Scientist: The target is a clan AA aspartic protease from the Cyanobacteriota/Melainabacteria group: MYLRKTKSITGQFDEAGRVLLPVTLMASDGFELIVEALVNLEFTGALVLPESLARSIGWRCLGARRVQIGNHVELLHHYIGVMSLGGTTQTVVALGSYRNVAEVGHKLLSGRRLTVDFARQSVIVEEVV

The starting binder is a nanobody: QVQLVESGGGSVQPGESLRLSCQASGRISSVVLMAWYRQAPGKQRELVARINSDGGTSYGDSAWGRFTISRDNTRNTVYLQMTSLNVEDTAVYYCNGLVSSGGKYSEIDEYWGRGTQVTVSS

Predicted complex (target, then binder):
């Protein structure tokens, strides 16, 4: 087994015990902000952002598409912008949420190890090399 | 709920300075960003300045070089220091915030203050 080189990100739990990760969003003018996003392992995309947040930071709207949310379909705006997780910068497409919740999904976590330790109350995300 | 309340507006002469304050109240869990916008009669509301949780800032074109946004986290207050005011700065100035409340850090709502009038005239 090779010795792994890891960069780690510390997440946290919310009041209901759900897992949060800090993601950095870059506004169209280079202004950066950190959002605590809920990890949603049921979501196959990269990112969900509140509609007001996506517009406030100037991410470009690509239009609206039908998206399956749980057991129903919603018509949601899609936004493209630049973000980073653990120092890795990338362009992503985010879904606009009318529930004002920020979430991360499979596409953003691909290639990474998420470790949730309920006994130690720790959340760590690492790149696996 | 979160409330944003502006203060510090008033009438001044061209070239003078004003400092606006915006105090946030309520069960605040995190402040993602705070911003100042303004709206002059007959114009669209425009961004003046914004500040993130780390103290990073950006400014709208109208504020460049003359205005400074800052914050005091111990008082949940954001400030806009305005210098070299001119008649074109006459507007209602609004505080805006993207804020999580009630321990729900991933739920980020937008809040607006009621505005404070700034009038610049000789």
């Amino acid at each position: 087994m090779y010795l792994r080189k890891t960069k780690s990100i510390t997440g946290q739990f919310d009041e209901a015990g759900r897992v949060l990760l800090p993601v950095t969003l870059m506004a169209s003018d280079g202004f950066e902000l950190i959002v605590e996003a809920l990890v949603n392992l049921e979501f196959t995309g990269a990112l969900v952002l509140p509609e007001s947040l996506a517009r406030s930071i100037g991410w470009r709207c690509l239009g609206a598409r039908r998206v399956q949310i749980g057991n129903h379909v919603e018509l949601l705006h899609h936004y493209i912008g630049v973000m980073s997780l653990g120092g890795t910068t990338q362009t992503v497409v985010a879904l606009g949420s009318y529930r004002n919740v920020a979430e991360v999904g499979h596409k953003l976590l691909s290639g990474r190890r998420l470790t949730v330790d309920f006994a130690r109350q720790s959340v760590i995300v690492e790149e696996v090399v | 709920q979160v409330q944003l309340v502006e203060s510090g507006g008033g009438s001044v002469q061209p070239g003078e300075s004003l400092r606006l304050s915006c105090q946030a109240s309520g069960r605040i869990s995190s402040v993602v960003l705070m911003a100042w916008y303004r709206q002059a009669p007959g114009k669209q509301r425009e961004l003046v300045a914004r500040i993130n949780s780390d103290g990073g800032t950006s400014y709208g074109d109208s504020a460049w070089g003359r205005f400074t946004i800052s914050r005091d986290n111990t008082r949940n207050t954001v400030y806009l220091q305005m210098t070299s005011l001119n008649v074109e700065d006459t507007a209602v100035y609004y505080c805006n915030g993207l804020v999580s409340s009630g321990g729900k850090y991933s739920e980020i709502d937008e809040y607006w203050g009621r505005g404070t009038q700034v009038t610049v005239s000789s």

With each chain numbered sequentially, where do they meet?

Colleague: The nanobody's CDR1 and CDR2 loops gather around target D29, F31 and L33. CDR3 lies against target V35, S52 and L53 and makes backbone hydrogen bonds with target N100 and A102. All structures and binding effects here come from computation, not measurement.

Scientist: Would K104F, Y105P and S106N together make a stronger or a weaker candidate?

Colleague: Stronger, by prediction, so this design becomes the incumbent. In CDR3, K104 has no steady partner, while F104 rests on target A16. P105 trades tyrosine's contacts with target L20 and E36 for V101. N106 gives up packing on target A37 and a backbone bond to A102. Binder L33 also replaces N52 against target L33. No single swap can take the credit.

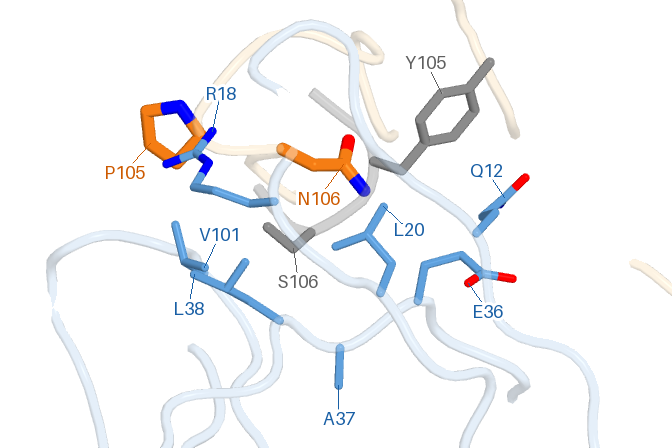
S106N and Y105P near target L20, E36, A37 and V101, with old side chains gray, new ones orange and target residues blue. These views use one predicted model apiece and draw its polar contacts as dashes; some don't hold up in repeat predictions, and the text doesn't count them.

Scientist: How does G56V with S58F compare with the incumbent?

Colleague: It is predicted to underperform badly. In CDR2, S58 hydrogen-bonds to target D29 and touches F31, which binder G56 only grazes. Phenylalanine cannot make that bond, and both swaps add bulk, but there is no reliable pose to show the cause.

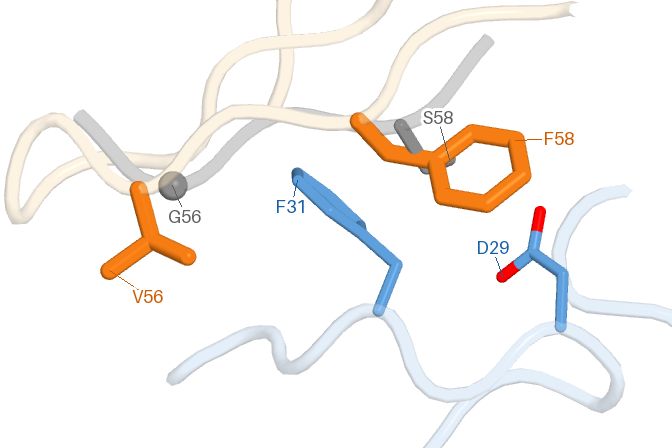
S58F and G56V beside target D29 and F31.

Scientist: I only have budget for improved binding. Does S58R qualify?

Colleague: It doesn't; predicted binding drops sharply. Arginine still touches target F31, lies against D29 and bonds to its backbone. Despite the attractive charge, I infer that this spot suits serine's small hydroxyl better.

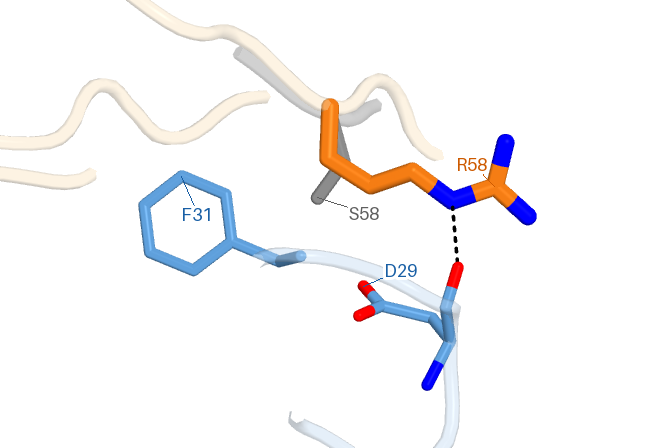
S58R beside target D29 and F31.

Scientist: Is I51S with S58T stronger or weaker?

Colleague: Much weaker, the prediction says. T58 keeps the bond to target D29 and packs against D29 and F31, while binder position 51 hardly reaches the target either way. The two L33 residues separate. Threonine's extra methyl may fit poorly, or I51 may support the nanobody's fold.

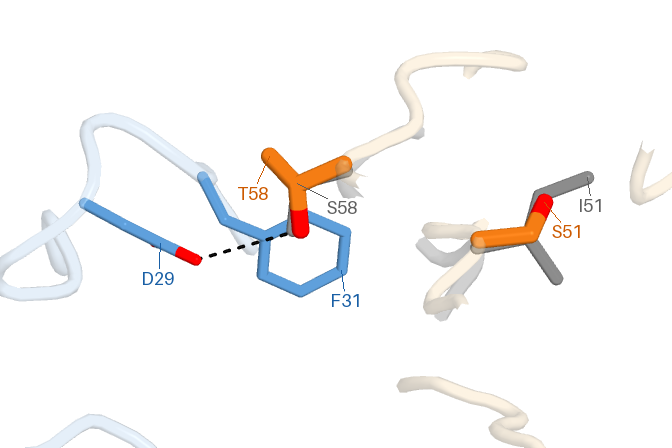
S58T and I51S with target D29 and F31.

Scientist: Evaluate binder L33F against the incumbent.

Colleague: It is expected to underperform. This CDR1 position touches target F31 and L33 with either side chain, but binder E110 loses target S52. The larger ring may nudge the interface out of place.

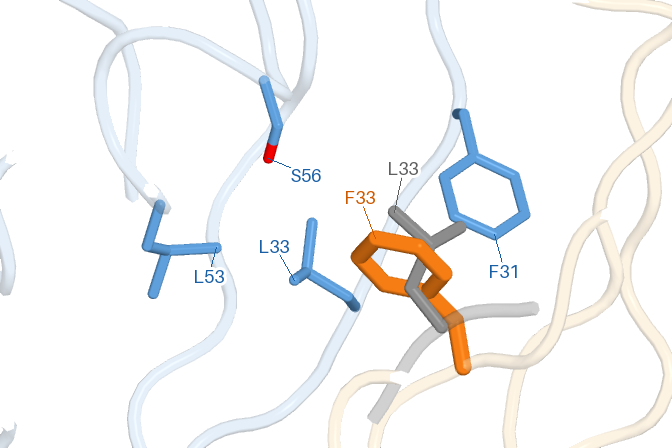
Binder L33F among target F31, L33, L53 and S56.

Scientist: Does S53G with E110D earn a place in the budget?

Colleague: No; computed binding goes down. Binder S53 skims target I34, whereas glycine has no steady contact, and D110 meets target S52 just as E110 does. These small differences don't explain the decline.

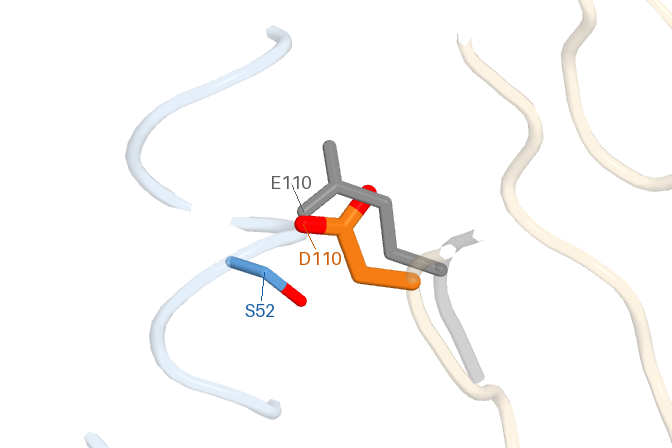
E110D next to target S52.

Scientist: Would binder L33F paired with G56S be stronger or weaker?

Colleague: Far weaker, as modelled, with no dependable pose. In the incumbent, L33 sits on target F31 and L33, and G56 brushes target F31. Since L33F alone costs less, G56S probably adds harm, perhaps because the loop needs glycine's flexibility.

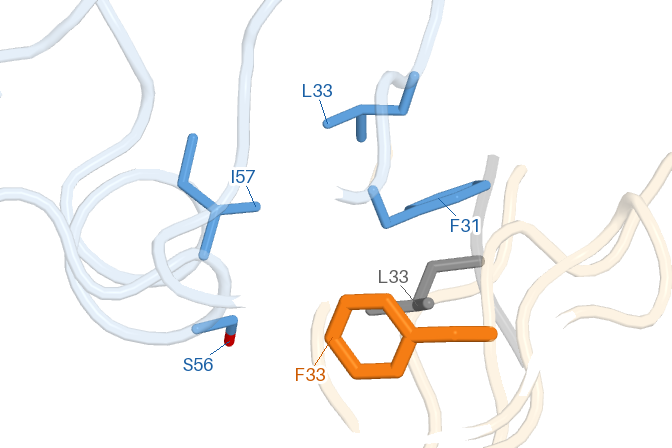
Binder L33F with target F31, L33, S56 and I57.

Scientist: How does binder L33T measure up?

Colleague: It is predicted to fall far short. Threonine keeps target F31 but loses target L33, and binder L98 and E110 let go of target L53 and S52. A shorter, more polar side chain seems unable to fill this hydrophobic patch.

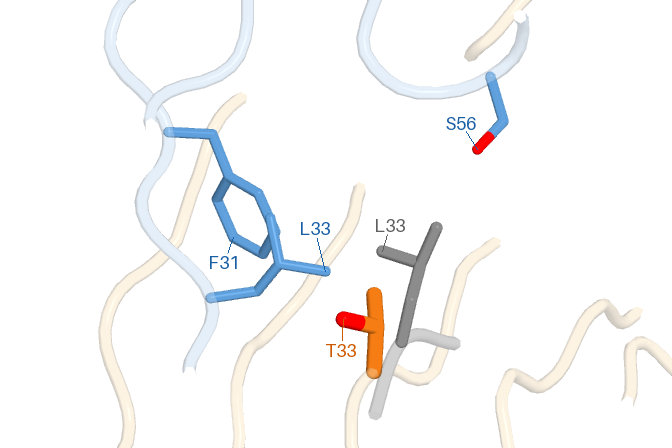
Binder L33T near target F31, L33 and S56.

Scientist: Does R50E qualify as an improvement?

Colleague: It doesn't; predicted binding plunges. R50 in CDR2 forms a salt bridge with target D29, leans on F31 and bonds to the backbone of S56. The variant cannot be placed confidently, but glutamate would presumably face D29 with a repelling charge.

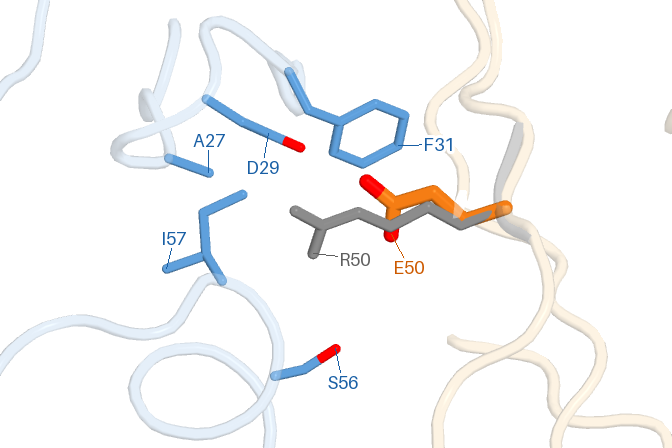
R50E laid onto the earlier design's pose, near target D29, F31 and S56.

Scientist: Stronger or weaker with binder L33I and F104P?

Colleague: Neither; the prediction is about equivalent, so the incumbent stays. Isoleucine preserves the contacts with target F31 and L33, and P104 keeps target A16 while adding E15. A leucine-sized hydrophobe seems acceptable at binder position 33, at least in this pairing.

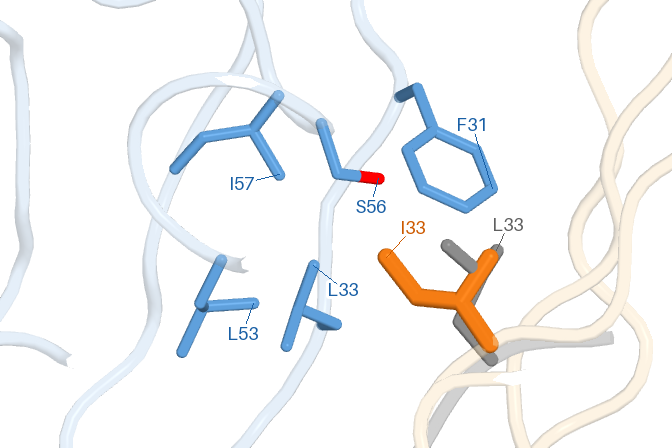
Binder L33I among target F31, L33, L53 and I57.

Scientist: Evaluate I51Y, T57W and E107L together.

Colleague: They are expected to underperform by a wide margin. Before and after, binder positions 51 and 57 only graze target F31, and 107 skims target R99, N100 and V101. Binder P105 loses target V101, but the contacts hardly account for so large a fall.

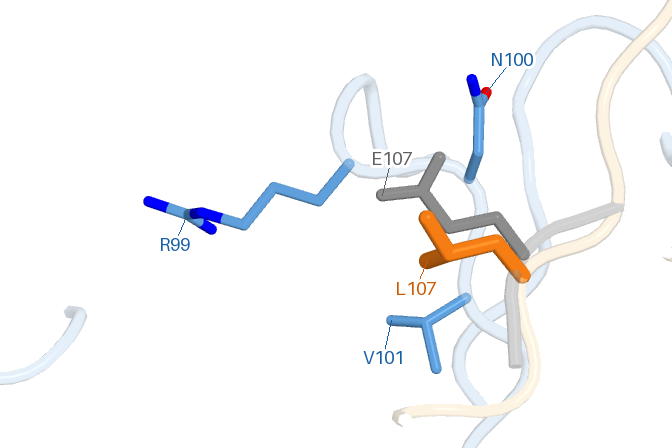
E107L beside target R99, N100 and V101.

Scientist: Is V32F worth paying for?

Colleague: It is; predicted binding goes up, making this the incumbent. In CDR1, valine touches target L33, whereas phenylalanine reaches V35. CDR3 shifts too: P105 moves from target V101 to L20 and E36, and N106 gains target L20. Binder F104 leaves target A16, and the two L33 residues part. The ring may cover this hydrophobic strand better, though the rearrangement could also contribute.

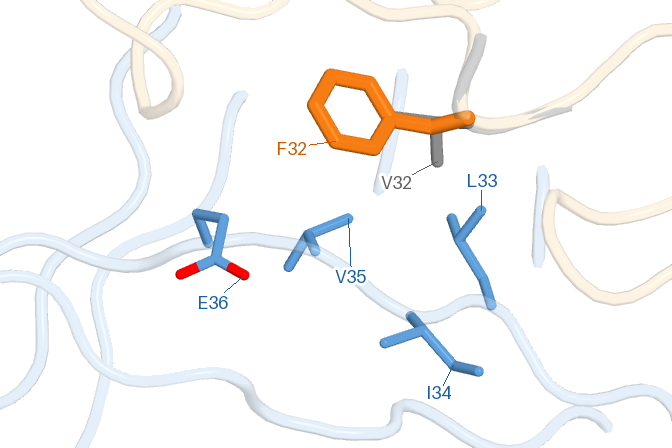
V32F along target L33, I34, V35 and E36.

Scientist: Would I51T, S58V and I108S give a stronger or a weaker design?

Colleague: Much weaker, by prediction, and its pose is uncertain. I51 has little target contact, but valine lacks the hydroxyl that S58 offers target D29. I108 nestles against target V35 and L53 and shares a backbone bond with N100; serine would probably forfeit that packing. Any of the three could be responsible.

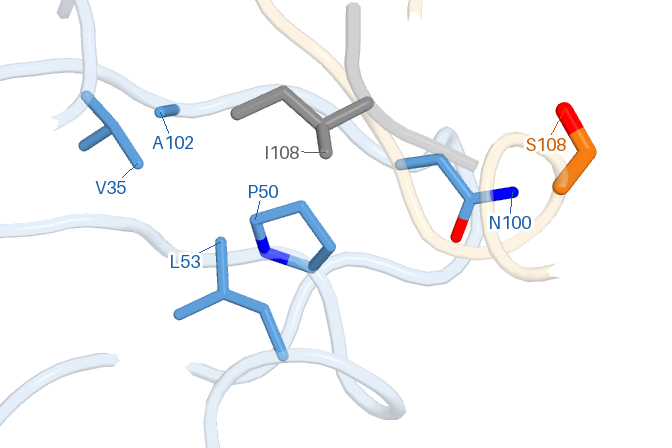
I108S laid onto the earlier design's pose, near target V35, L53 and N100.

Scientist: How do L98D, G103H and F104N fare against the incumbent?

Colleague: They are predicted to underperform. N104 hydrogen-bonds to target R18, where F104 now packs, and binder position 103 stays peripheral. Binder P105 trades target E36 for D14, and I108 loses target L53. D98 touches target L53 as leucine does, but a charge against that hydrophobic side chain is plausibly costly.

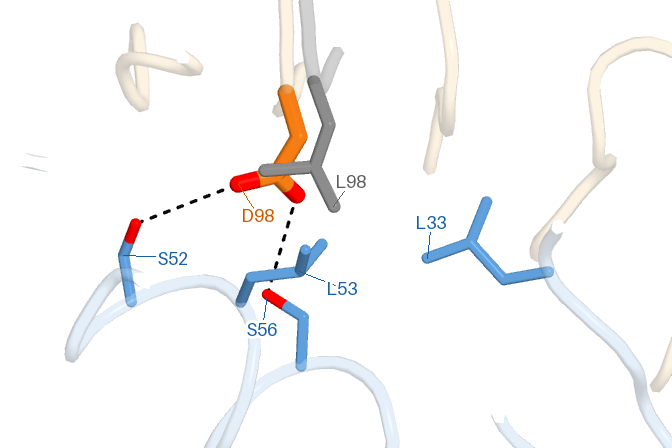
L98D facing target L33, S52, L53 and S56.

Scientist: Does L98F with G103L make the budget?

Colleague: It does; modelled binding rises, and this becomes the incumbent. L98 touches only target L53, while F98 spreads over S52, L53 and S56 on the target helix, a surface that may suit a broad ring. L103, like glycine, scarcely meets the target. Binder N52 gains target L33 and P105 gains target D14, although I108 loses target L53.

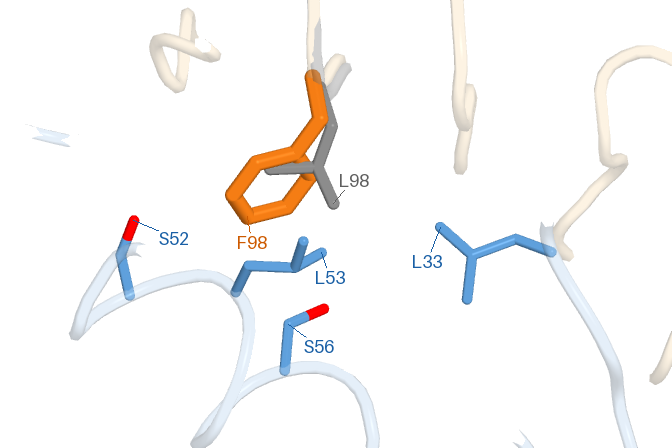
L98F facing target L33, S52, L53 and S56.

Scientist: Is the reversal L103G stronger or weaker?

Colleague: Neither; predicted binding is about level, so L103 stays. Glycine turns a glancing contact with target E15 into a backbone hydrogen bond, while binder P105 loses target D14. This points to L98F as the source of the preceding gain.

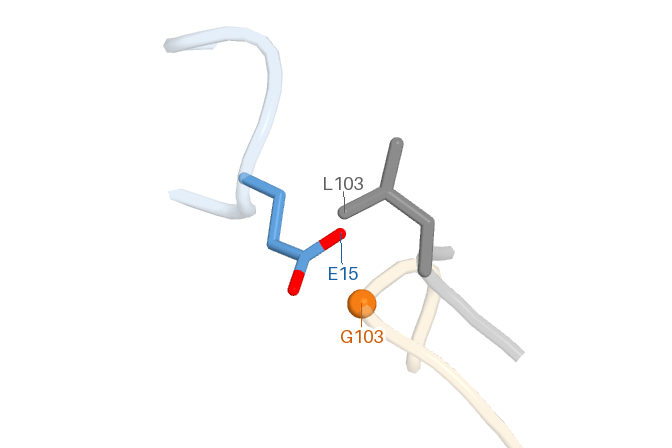
L103G beside target E15.

Scientist: Which design comes out best overall?

Colleague: The one carrying V32F, L98F, G103L, K104F, Y105P and S106N. It has a confidently modelled interface and is predicted to bind far better than the start: QVQLVESGGGSVQPGESLRLSCQASGRISSVFLMAWYRQAPGKQRELVARINSDGGTSYGDSAWGRFTISRDNTRNTVYLQMTSLNVEDTAVYYCNGFVSSGLFPNEIDEYWGRGTQVTVSS

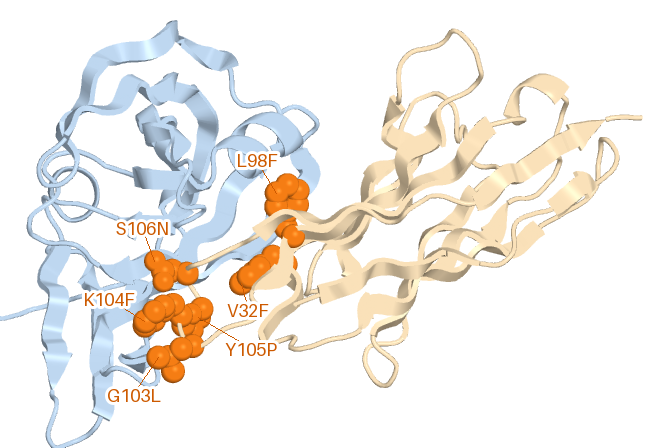
The whole final complex, with the target pale blue, the binder pale orange and side chains that differ from the start as orange spheres.

Scientist: So what does this target want from a binder?

Colleague: Around target D29 and F31, the predictions favor a positive R50, a small hydroxyl-bearing S58 and a medium aliphatic residue at binder position 33, with N52 bonding to the backbone of target E32. They favor aromatic rings at binder positions 32 and 98, against target V35 and the helix around L53.

In the best design's CDR3, I108 adds hydrophobic packing and a backbone bond to target N100. F104, P105 and N106 cover target R18 and L20, with N106 now bonding to target R18 and A102, though those three are supported only as a set. Position 103 seems tolerant.

The predictions argue against a negative charge at binder position 50, larger residues at 58, and aromatic or small polar ones at 33. Replacing I51, G56 or I108, or putting an acid at 98, also looks risky, though that evidence comes only from combined swaps.